The target is an HTH ArsR-type domain-containing protein from the DPANN group: MVKKEVKIFKALADETRIKVVEFLKDSEKCVCEIIPMTGKSQPAVSQHLRILSEADILGSRKDGTSIYYRVKDKRVLDAIRMLKQD

The starting binder is a nanobody: QVQLQESGGGLVQAGGSLRLSCAASGNVTLKDWMGWYRQAPGKERELVAGIRGRTSTNYADSVKGRFTISRDNAKNTVYLQMNSLKPEDTAVYYCAVNKQIGYSPTNYRMYWGQGTQVTVSS

Backbone model:
């Protein structure tokens, strides 16, 4: 069984996925907002969100015809912040 | 289909202000994302600001505190108030909509306006 921390590090080893996590730091956002922020195709964004969700970094909720994502594991935000400081 | 018409561009001195407007035709709702991109000569198009609903906003770091995006749902119109303009803000500004296709929560299409020129002189 793959350890939890290995799954998290693998999910964060992507520039777009880091941007998505940081975009969600203060509030949940819908897929319609995440796509334009990344500048990537809708299928590519969907795959990134799946990877982050399977690592339990993101959670989601459905509201009508929209899906909202949020950061579920707030420790990930702290780790990213620590790595960006000098 | 969605059609977008930008207005409000022009020539302005550094430190000045402009307000861009983008009117959307077609079936655009508060659930759809609307926003502004810009493209300066020789550069890639970049996201400037976006909004979903009335209050879910996002800004490029280079414009935070100077630009404000807002939306009039009754007119399907989005606005970009640009204050404290700098020569570096000179670009063609494009309105965009990321519209949900059908009722699918994961199927969206981006629509683009024709662009409006903003020129900031020193």
């Amino acid at each position: 069984m793959v350890k939890k921390e290995v799954k998290i590090f693998k999910a964060l080893a992507d520039e777009t996925r880091i941007k998505v996590v940081e975009f969600l730091k203060d509030s949940e956002k819908c897929v319609c907002e995440i796509i334009p922020m990344t500048g990537k195709s809708q299928p590519a964004v969907s795959q990134h969100l799946r990877i982050l969700s399977e690592a339990d970094i993101l959670g989601s909720r459905k509201d009508g015809t929209s899906i909202y994502y949020r950061v579920k594991d707030k420790r990930v935000l702290d780790a990213i912040r620590m790595l960006k400081q000098d | 289909q969605v059609q977008l018409q930008e207005s409000g561009g022009g020539l302005v001195q550094a430190g000045g202000s402009l307000r861009l407007s983008c009117a959307a035709s077609g079936n655009v709702t508060l659930k759809d994302w609307m926003g502004w991109y810009r493209q300066a000569p020789g550069k890639e198009r970049e996201l400037v600001a976006g909004i979903r609903g009335r209050t879910s906003t996002n800004y490029a770091d280079s414009v935070k505190g100077r630009f404000t995006i807002s939306r009039d749902n009754a007119k399907n119109t989005v606005y970009l108030q640009m204050n404290s303009l700098k020569p570096e803000d000179t670009a063609v500004y494009y309105c965009a909509v990321n519209k949900q296709i059908g009722y699918s929560p994961t199927n969206y299409r981006m629509y683009w306006g024709q662009g409006t020129q903003v020129t900031v002189s020193s």

Each chain is numbered sequentially, not by an antibody scheme. The target site includes a helical stretch from Val31 to Met37, with Phe23 and Gln42 nearby, and a strand-and-loop segment from Lys62 to Tyr68. All structures and binding effects here are model predictions, not experimental findings. Each round makes substitutions in the template, the best binder so far, and is judged against it.

Q: Is tryptophan 33 to glutamine likely to harm binding?

A: Yes, it is predicted to be harmful, and the template stays. In CDR1, Trp33 lies against target Cys32, Glu33 and Pro36. Glutamine loses Cys32, probably because it lacks the broad ring. Binder Tyr37 also loses its hydrogen bond to the target Pro36 backbone, although the backbone of binder Tyr108 gains one to target Gln42.

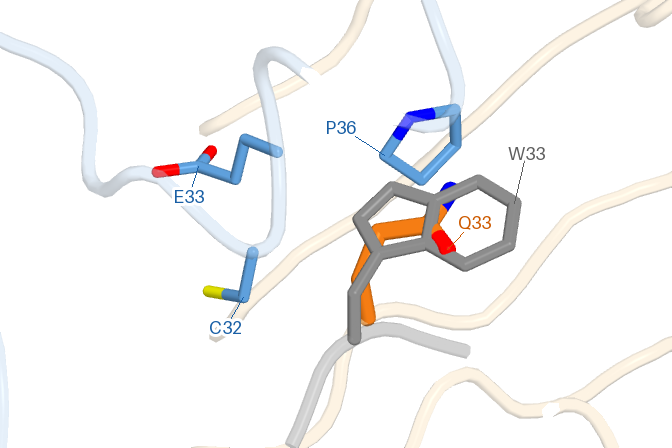
Tryptophan 33 to glutamine, with the old side chain gray, the new one orange, and target Cys32, Glu33 and Pro36 blue. Throughout, dashed lines are the polar contacts of just the one model drawn; a bond that most other predictions lack is treated as absent in the text.

Q: Should arginine 52 to lysine with tyrosine 108 to leucine be considered a gain-of-binding variant?

A: No, it loses predicted binding and is dropped. In CDR2, Arg52 rests on target Cys30, Cys32 and Glu33 and hydrogen-bonds to Ser66 and Tyr68. Lysine keeps the charge but misses Ser66. In CDR3, Leu108 retains tyrosine's contacts with target Val31 and Cys32 but trades Ile35 for Gln42. Either substitution could be responsible.

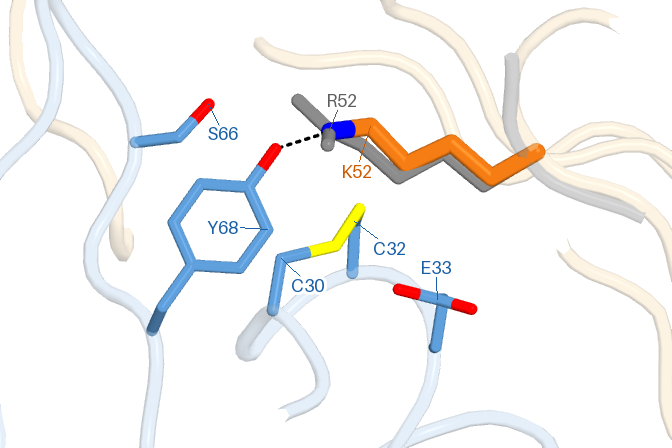
Arginine 52 to lysine, with target Cys30, Cys32, Glu33, Ser66 and Tyr68.

Q: Is glutamine 100 to asparagine likely to gain or lose affinity?

A: It is likely to lose affinity, so the template stands. In CDR3, Gln100 hydrogen-bonds to the backbone and side chain of target Thr65. The shorter asparagine keeps only the backbone bond, and binder Tyr37 again lets go of target Pro36.

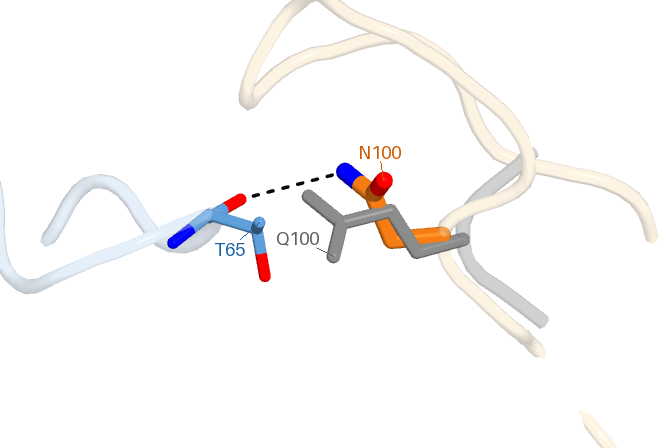
Glutamine 100 to asparagine, beside target Thr65.

Q: Is combining arginine 52 to tyrosine, glutamine 100 to asparagine, isoleucine 101 to valine and tyrosine 103 to glycine likely to harm binding?

A: No, it is likely about neutral, and it is not adopted. Tyr52 loses the bond to target Ser66 but keeps arginine's other contacts and adds packing against Tyr68. Asn100 holds only the target Thr65 backbone, Gly103 gives up contact with Thr65, and binder position 101 makes no lasting contact either way. Since Asn100 alone is unfavorable, the other substitutions may offset it.

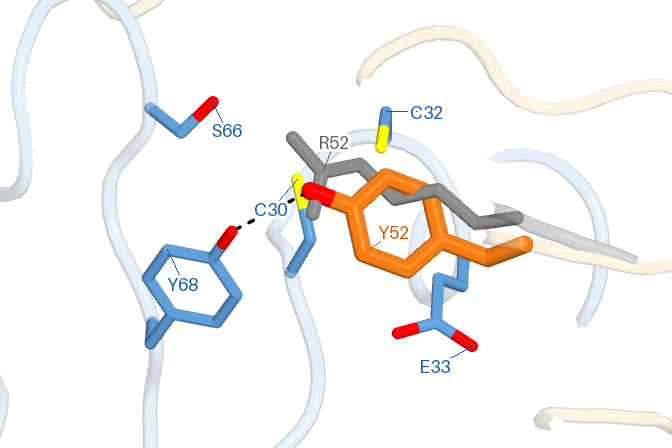
Arginine 52 to tyrosine, with target Cys30, Cys32, Glu33, Ser66 and Tyr68.

Q: Should asparagine 98 to leucine be considered a gain-of-binding variant?

A: Yes, it gains predicted binding and becomes the template. In CDR3, Asn98 hydrogen-bonds to the target Cys32 backbone and touches Pro36. Leucine gives up that bond and nestles against Cys32, Ile35 and Pro36. These side chains are largely nonpolar, so covering them with a hydrocarbon plausibly outweighs the lost bond.

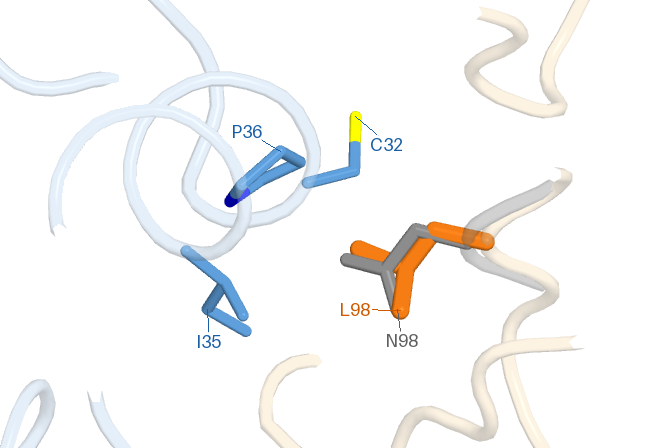
Asparagine 98 to leucine, with target Cys32, Ile35 and Pro36.

Q: Is affinity likely to rise or fall with glutamine 100 to asparagine, threonine 106 to aspartate, tyrosine 108 to phenylalanine and methionine 110 to tryptophan?

A: It is likely to rise, and all four CDR3 substitutions enter the template. Phe108 keeps target Val31, Cys32 and Ile35 and adds Gln42. Trp110 takes over methionine's contact with target Pro36, and Asp106 preserves the bond from its backbone to target Gln42. Asn100 retains only its bond to the target Thr65 backbone. Better nonpolar coverage may explain the gain, but no substitution can be singled out.

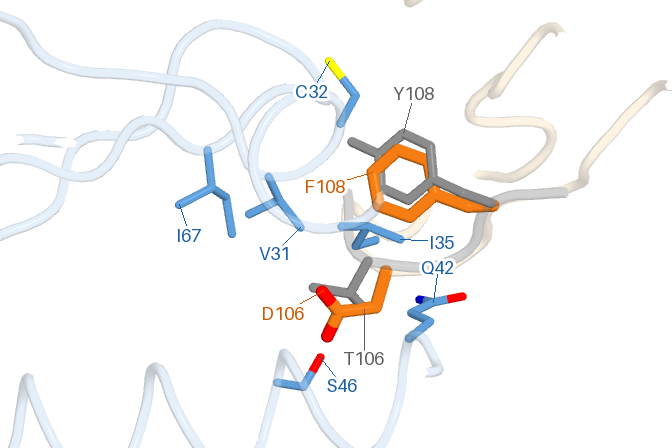
Tyrosine 108 to phenylalanine and threonine 106 to aspartate, with target Val31, Cys32, Ile35, Gln42, Ser46 and Ile67.

Q: Is binding likely to suffer from asparagine 58 to histidine, leucine 98 to phenylalanine, asparagine 107 to glycine and phenylalanine 108 to tyrosine?

A: Yes, the set is likely harmful and is discarded. His58 in CDR2 adds target Met37 to its Phe23 contact, Phe98 keeps leucine's partners, and Gly107 loses a faint touch on target Gln42. Tyr108 now reaches only target Cys32, and binder Arg52 and Asn100 lose bonds to target Ser66 and Thr65, respectively. Tyrosine fits in the starting design, so the bulkier Phe98 may be crowding it here.

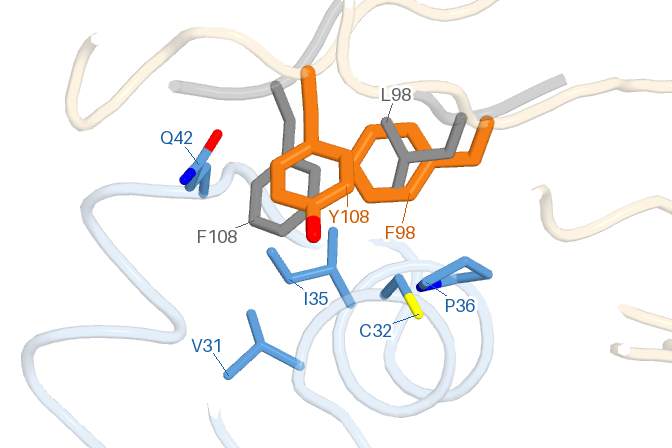
Leucine 98 to phenylalanine and phenylalanine 108 to tyrosine, with target Val31, Cys32, Ile35, Pro36 and Gln42.

Q: Do tryptophan 33 to phenylalanine, arginine 52 to isoleucine, asparagine 58 to leucine and phenylalanine 108 to threonine make a gain-of-binding variant?

A: No, predicted binding falls sharply, and the template stays. The binder shifts position. Phe33 keeps only target Pro36, Ile52 merely grazes target Cys32 and Glu33, Leu58 moves from target Phe23 to Glu33, and Thr108 scarcely reaches target Gln42. Shrinking several side chains around target Cys32 probably removes much of the grip.

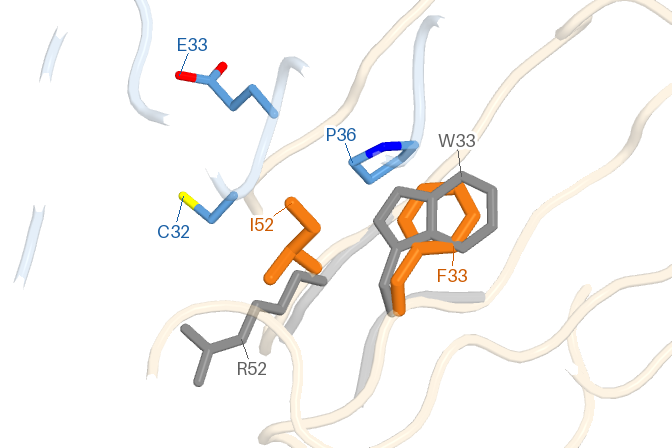
Arginine 52 to isoleucine and tryptophan 33 to phenylalanine, with the old binder laid onto the new pose beside target Cys32, Glu33 and Pro36.

Q: Is affinity likely to be gained or lost with arginine 52 to phenylalanine, proline 105 to serine, aspartate 106 to tyrosine and phenylalanine 108 to tyrosine?

A: Likely neither; affinity probably holds, and the template is unchanged. Phe52 lacks arginine's hydrogen bonds but covers target Cys30, Cys32, Glu33 and Tyr68, suggesting that ring packing can compensate. Ser105 makes only glancing contacts where proline sits on target Thr65 and Ile67. Tyr106 adds target Ser46, and Tyr108 keeps all of phenylalanine's partners.

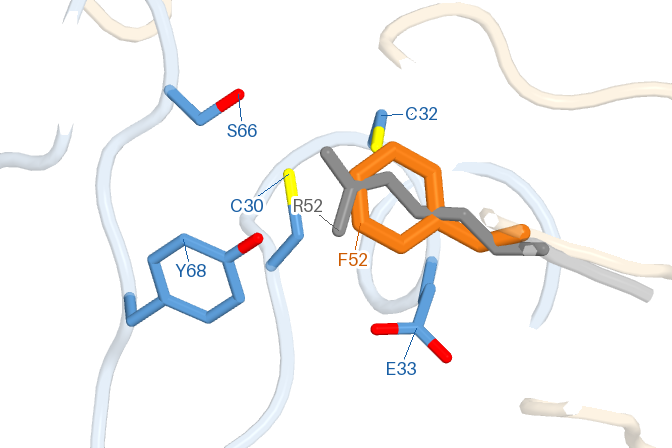
Arginine 52 to phenylalanine, with target Cys30, Cys32, Glu33, Ser66 and Tyr68.

Q: Is phenylalanine 108 to glycine likely to harm binding?

A: Yes, it is likely very harmful and is rejected. Removing the ring abandons target Val31, Cys32 and Ile35, and the binder settles differently. Binder Trp33 and Arg52 lose packing, while binder Glu44 approaches the like-charged target Glu15. As the only substitution, this suggests that the side chain at 108 anchors the interface.

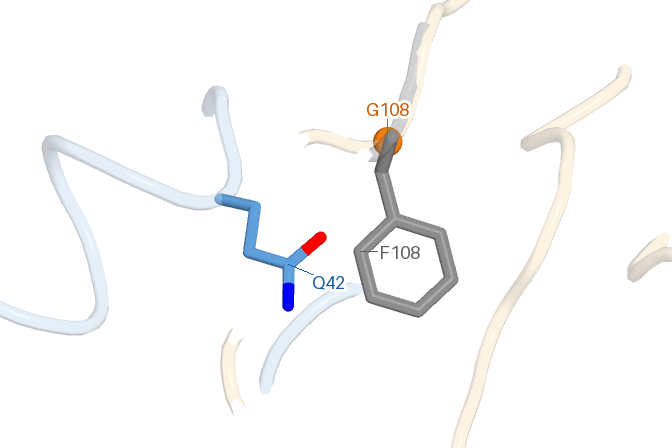
Phenylalanine 108 to glycine, with the old binder laid onto the new pose beside target Gln42.

Q: Should asparagine 100 to methionine with glycine 102 to valine be considered a gain-of-binding variant?

A: No, it shows a large predicted loss and is set aside. Met100 touches target Thr65 but cannot reproduce the amide's bond to its backbone. Val102 loses glycine's faint contact with that threonine, and binder Pro105 also leaves it. The missing bond may matter, or valine may restrict a CDR3 shape that glycine permits.

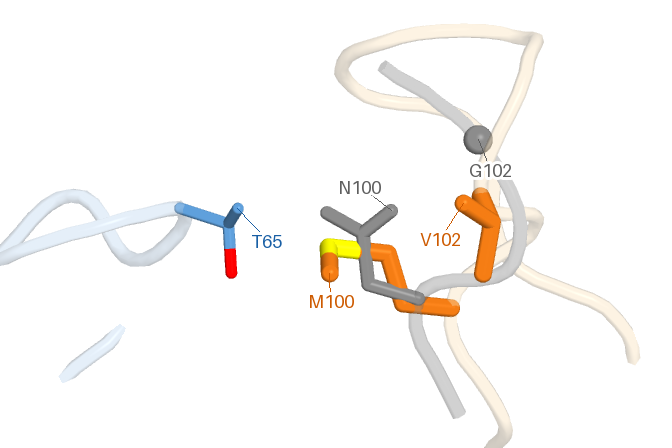
Asparagine 100 to methionine and glycine 102 to valine, beside target Thr65.

Q: Is affinity likely to rise or fall with arginine 52 to threonine, serine 56 to glutamine, proline 105 to serine and aspartate 106 to serine?

A: It is likely to fall steeply, so the template stands. Thr52 reaches only target Glu33, while Gln56 in CDR2 loses serine's hydrogen bonds to target Lys29 and Glu33. Ser105 keeps target Ile67 but not Thr65, and Ser106 still bonds to target Gln42 through its backbone. The CDR2 losses seem the likeliest cause.

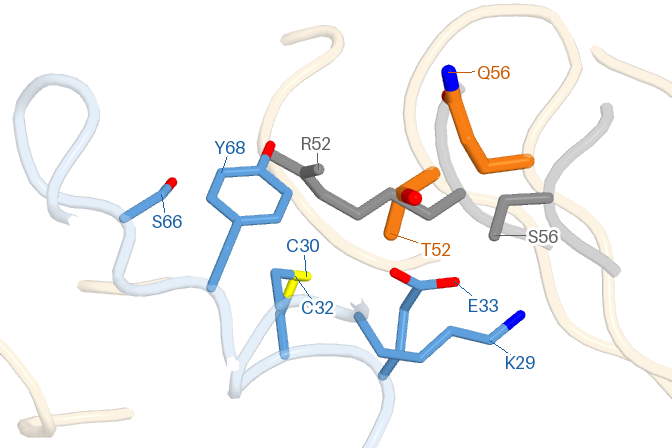
Arginine 52 to threonine and serine 56 to glutamine, with target Lys29, Cys30, Cys32, Glu33, Ser66 and Tyr68.

Q: Is arginine 52 to tyrosine with tyrosine 103 to glycine likely to harm binding?

A: No, it is likely strongly beneficial and becomes the template. Tyr52 gives up target Ser66 but covers Cys30, Cys32, Glu33 and Tyr68, with its hydroxyl able to keep the Tyr68 bond. Binder position 103 only brushes target Thr65 before and after. Binder Lys31 gains a salt bridge to target Asp63, framework Leu47 meets target Pro36, and binder Asn100 adds a bond to target Thr65. The ring and a more flexible loop may both contribute. This pair also appears in the neutral fourth round, so context seems to matter.

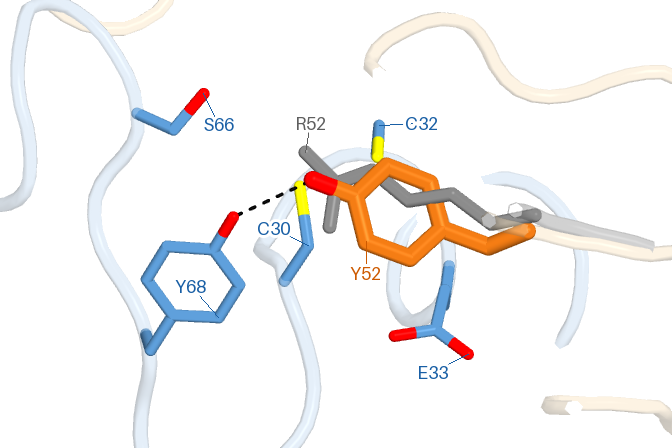
Arginine 52 to tyrosine, with target Cys30, Cys32, Glu33, Ser66 and Tyr68.

Q: Do lysine 31 to arginine, leucine 98 to tryptophan, glycine 102 to asparagine and phenylalanine 108 to isoleucine make a gain-of-binding variant?

A: No, predicted binding is far poorer, and the template stays. The substitutions alter the salt bridge to target Asp63, the loop near Thr65 and the packing around Cys32 and Ile35. No reliable bound arrangement emerges, so there are no new contacts to explain the loss.

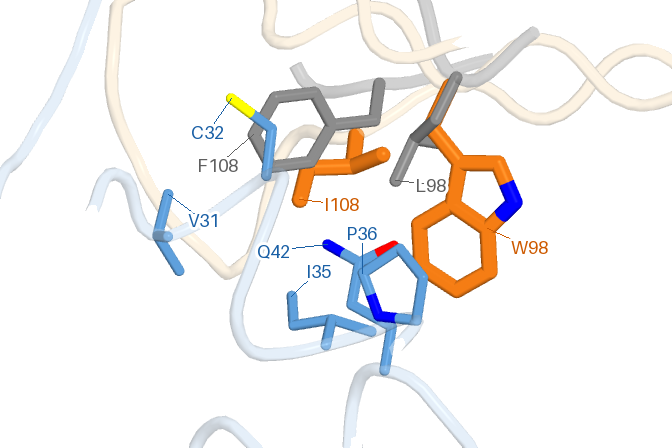
Phenylalanine 108 to isoleucine and leucine 98 to tryptophan, with target Val31, Cys32, Ile35, Pro36 and Gln42.

Q: Is affinity likely to be gained or lost with lysine 31 to arginine, tyrosine 52 to phenylalanine, asparagine 100 to aspartate and proline 105 to valine?

A: Much is likely to be lost, and the variant is dropped. Arg31 stays positive yet loses target Asp63, and Phe52 loses target Tyr68. Asp100, whose charged side chain cannot donate hydrogen bonds, loses those to target Thr65 and Ser66. Val105 trades target Lys62 for Thr65. Together, these changes probably loosen the hold on the target's strand-and-loop segment.

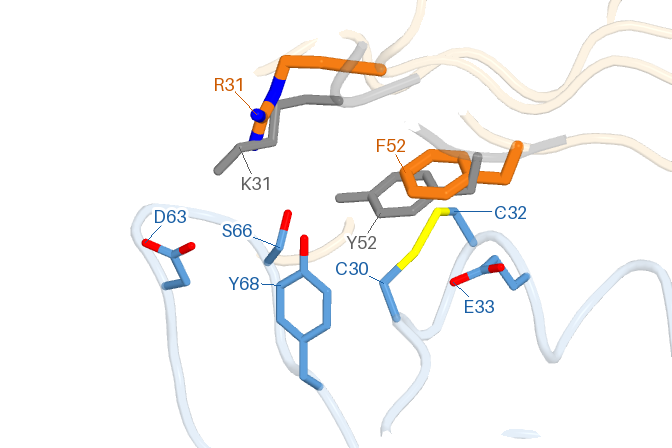
Tyrosine 52 to phenylalanine and lysine 31 to arginine, with target Cys30, Cys32, Glu33, Asp63, Ser66 and Tyr68.

Q: Is binding likely to suffer from lysine 31 to valine, asparagine 58 to lysine, glycine 102 to serine and tryptophan 110 to valine?

A: Yes, it is likely to suffer badly, and the template is kept. Valine at 31 cannot form a salt bridge with target Asp63, Lys58 puts a charge where asparagine meets target Phe23, and Val110 offers less surface for target Pro36. Ser102 replaces a flexible glycine. The modelled placement is too uncertain to say which matters.

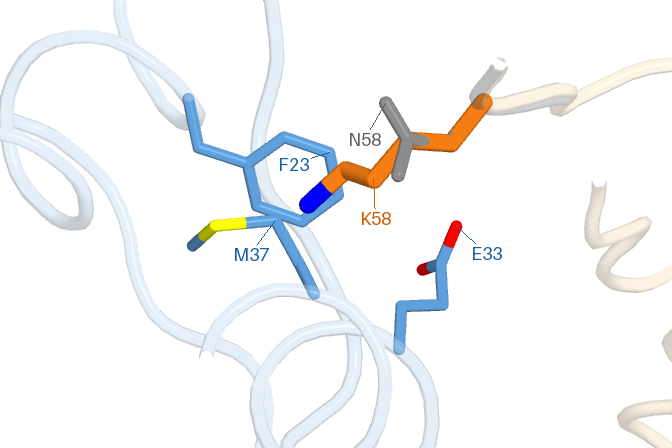
Asparagine 58 to lysine, with the variant laid onto the earlier design's pose beside target Phe23, Glu33 and Met37.

The best design comes from round 13: QVQLQESGGGLVQAGGSLRLSCAASGNVTLKDWMGWYRQAPGKERELVAGIYGRTSTNYADSVKGRFTISRDNAKNTVYLQMNSLKPEDTAVYYCAVLKNIGGSPDNFRWYWGQGTQVTVSS

It carries Tyr52, Leu98, Asn100, Gly103, Asp106, Phe108 and Trp110. Its predicted binding is far better than the starting binder's, and its interface is modelled with confidence.

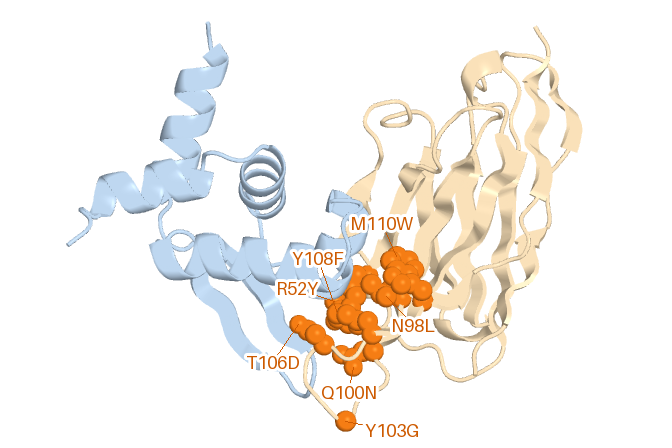
The final complex, with the target pale blue, the binder pale orange and side chains that differ from the start as orange spheres.

The predictions favor a binder that covers target Val31, Cys32, Ile35 and Pro36 with substantial nonpolar side chains: tryptophan at 33, leucine at 98 and an aromatic ring at 108, with Trp110 alongside. Binder position 52 suits a large side chain spanning target Cys30 to Tyr68, and the best design uses tyrosine, which offers both a ring and a hydroxyl.

Around this core, the favored contacts are mostly polar: an amide at binder position 100 for target Thr65, binder Ser56 for target Lys29 and Glu33, binder Lys31 for target Asp63, and the backbone of binder Asp106 for target Gln42.

The predictions argue against shrinking binder positions 33 and 108. Less directly, because these substitutions come in groups, they discourage short branched residues at 52, rings at 98, losing the amide at 100 and replacing Gly102.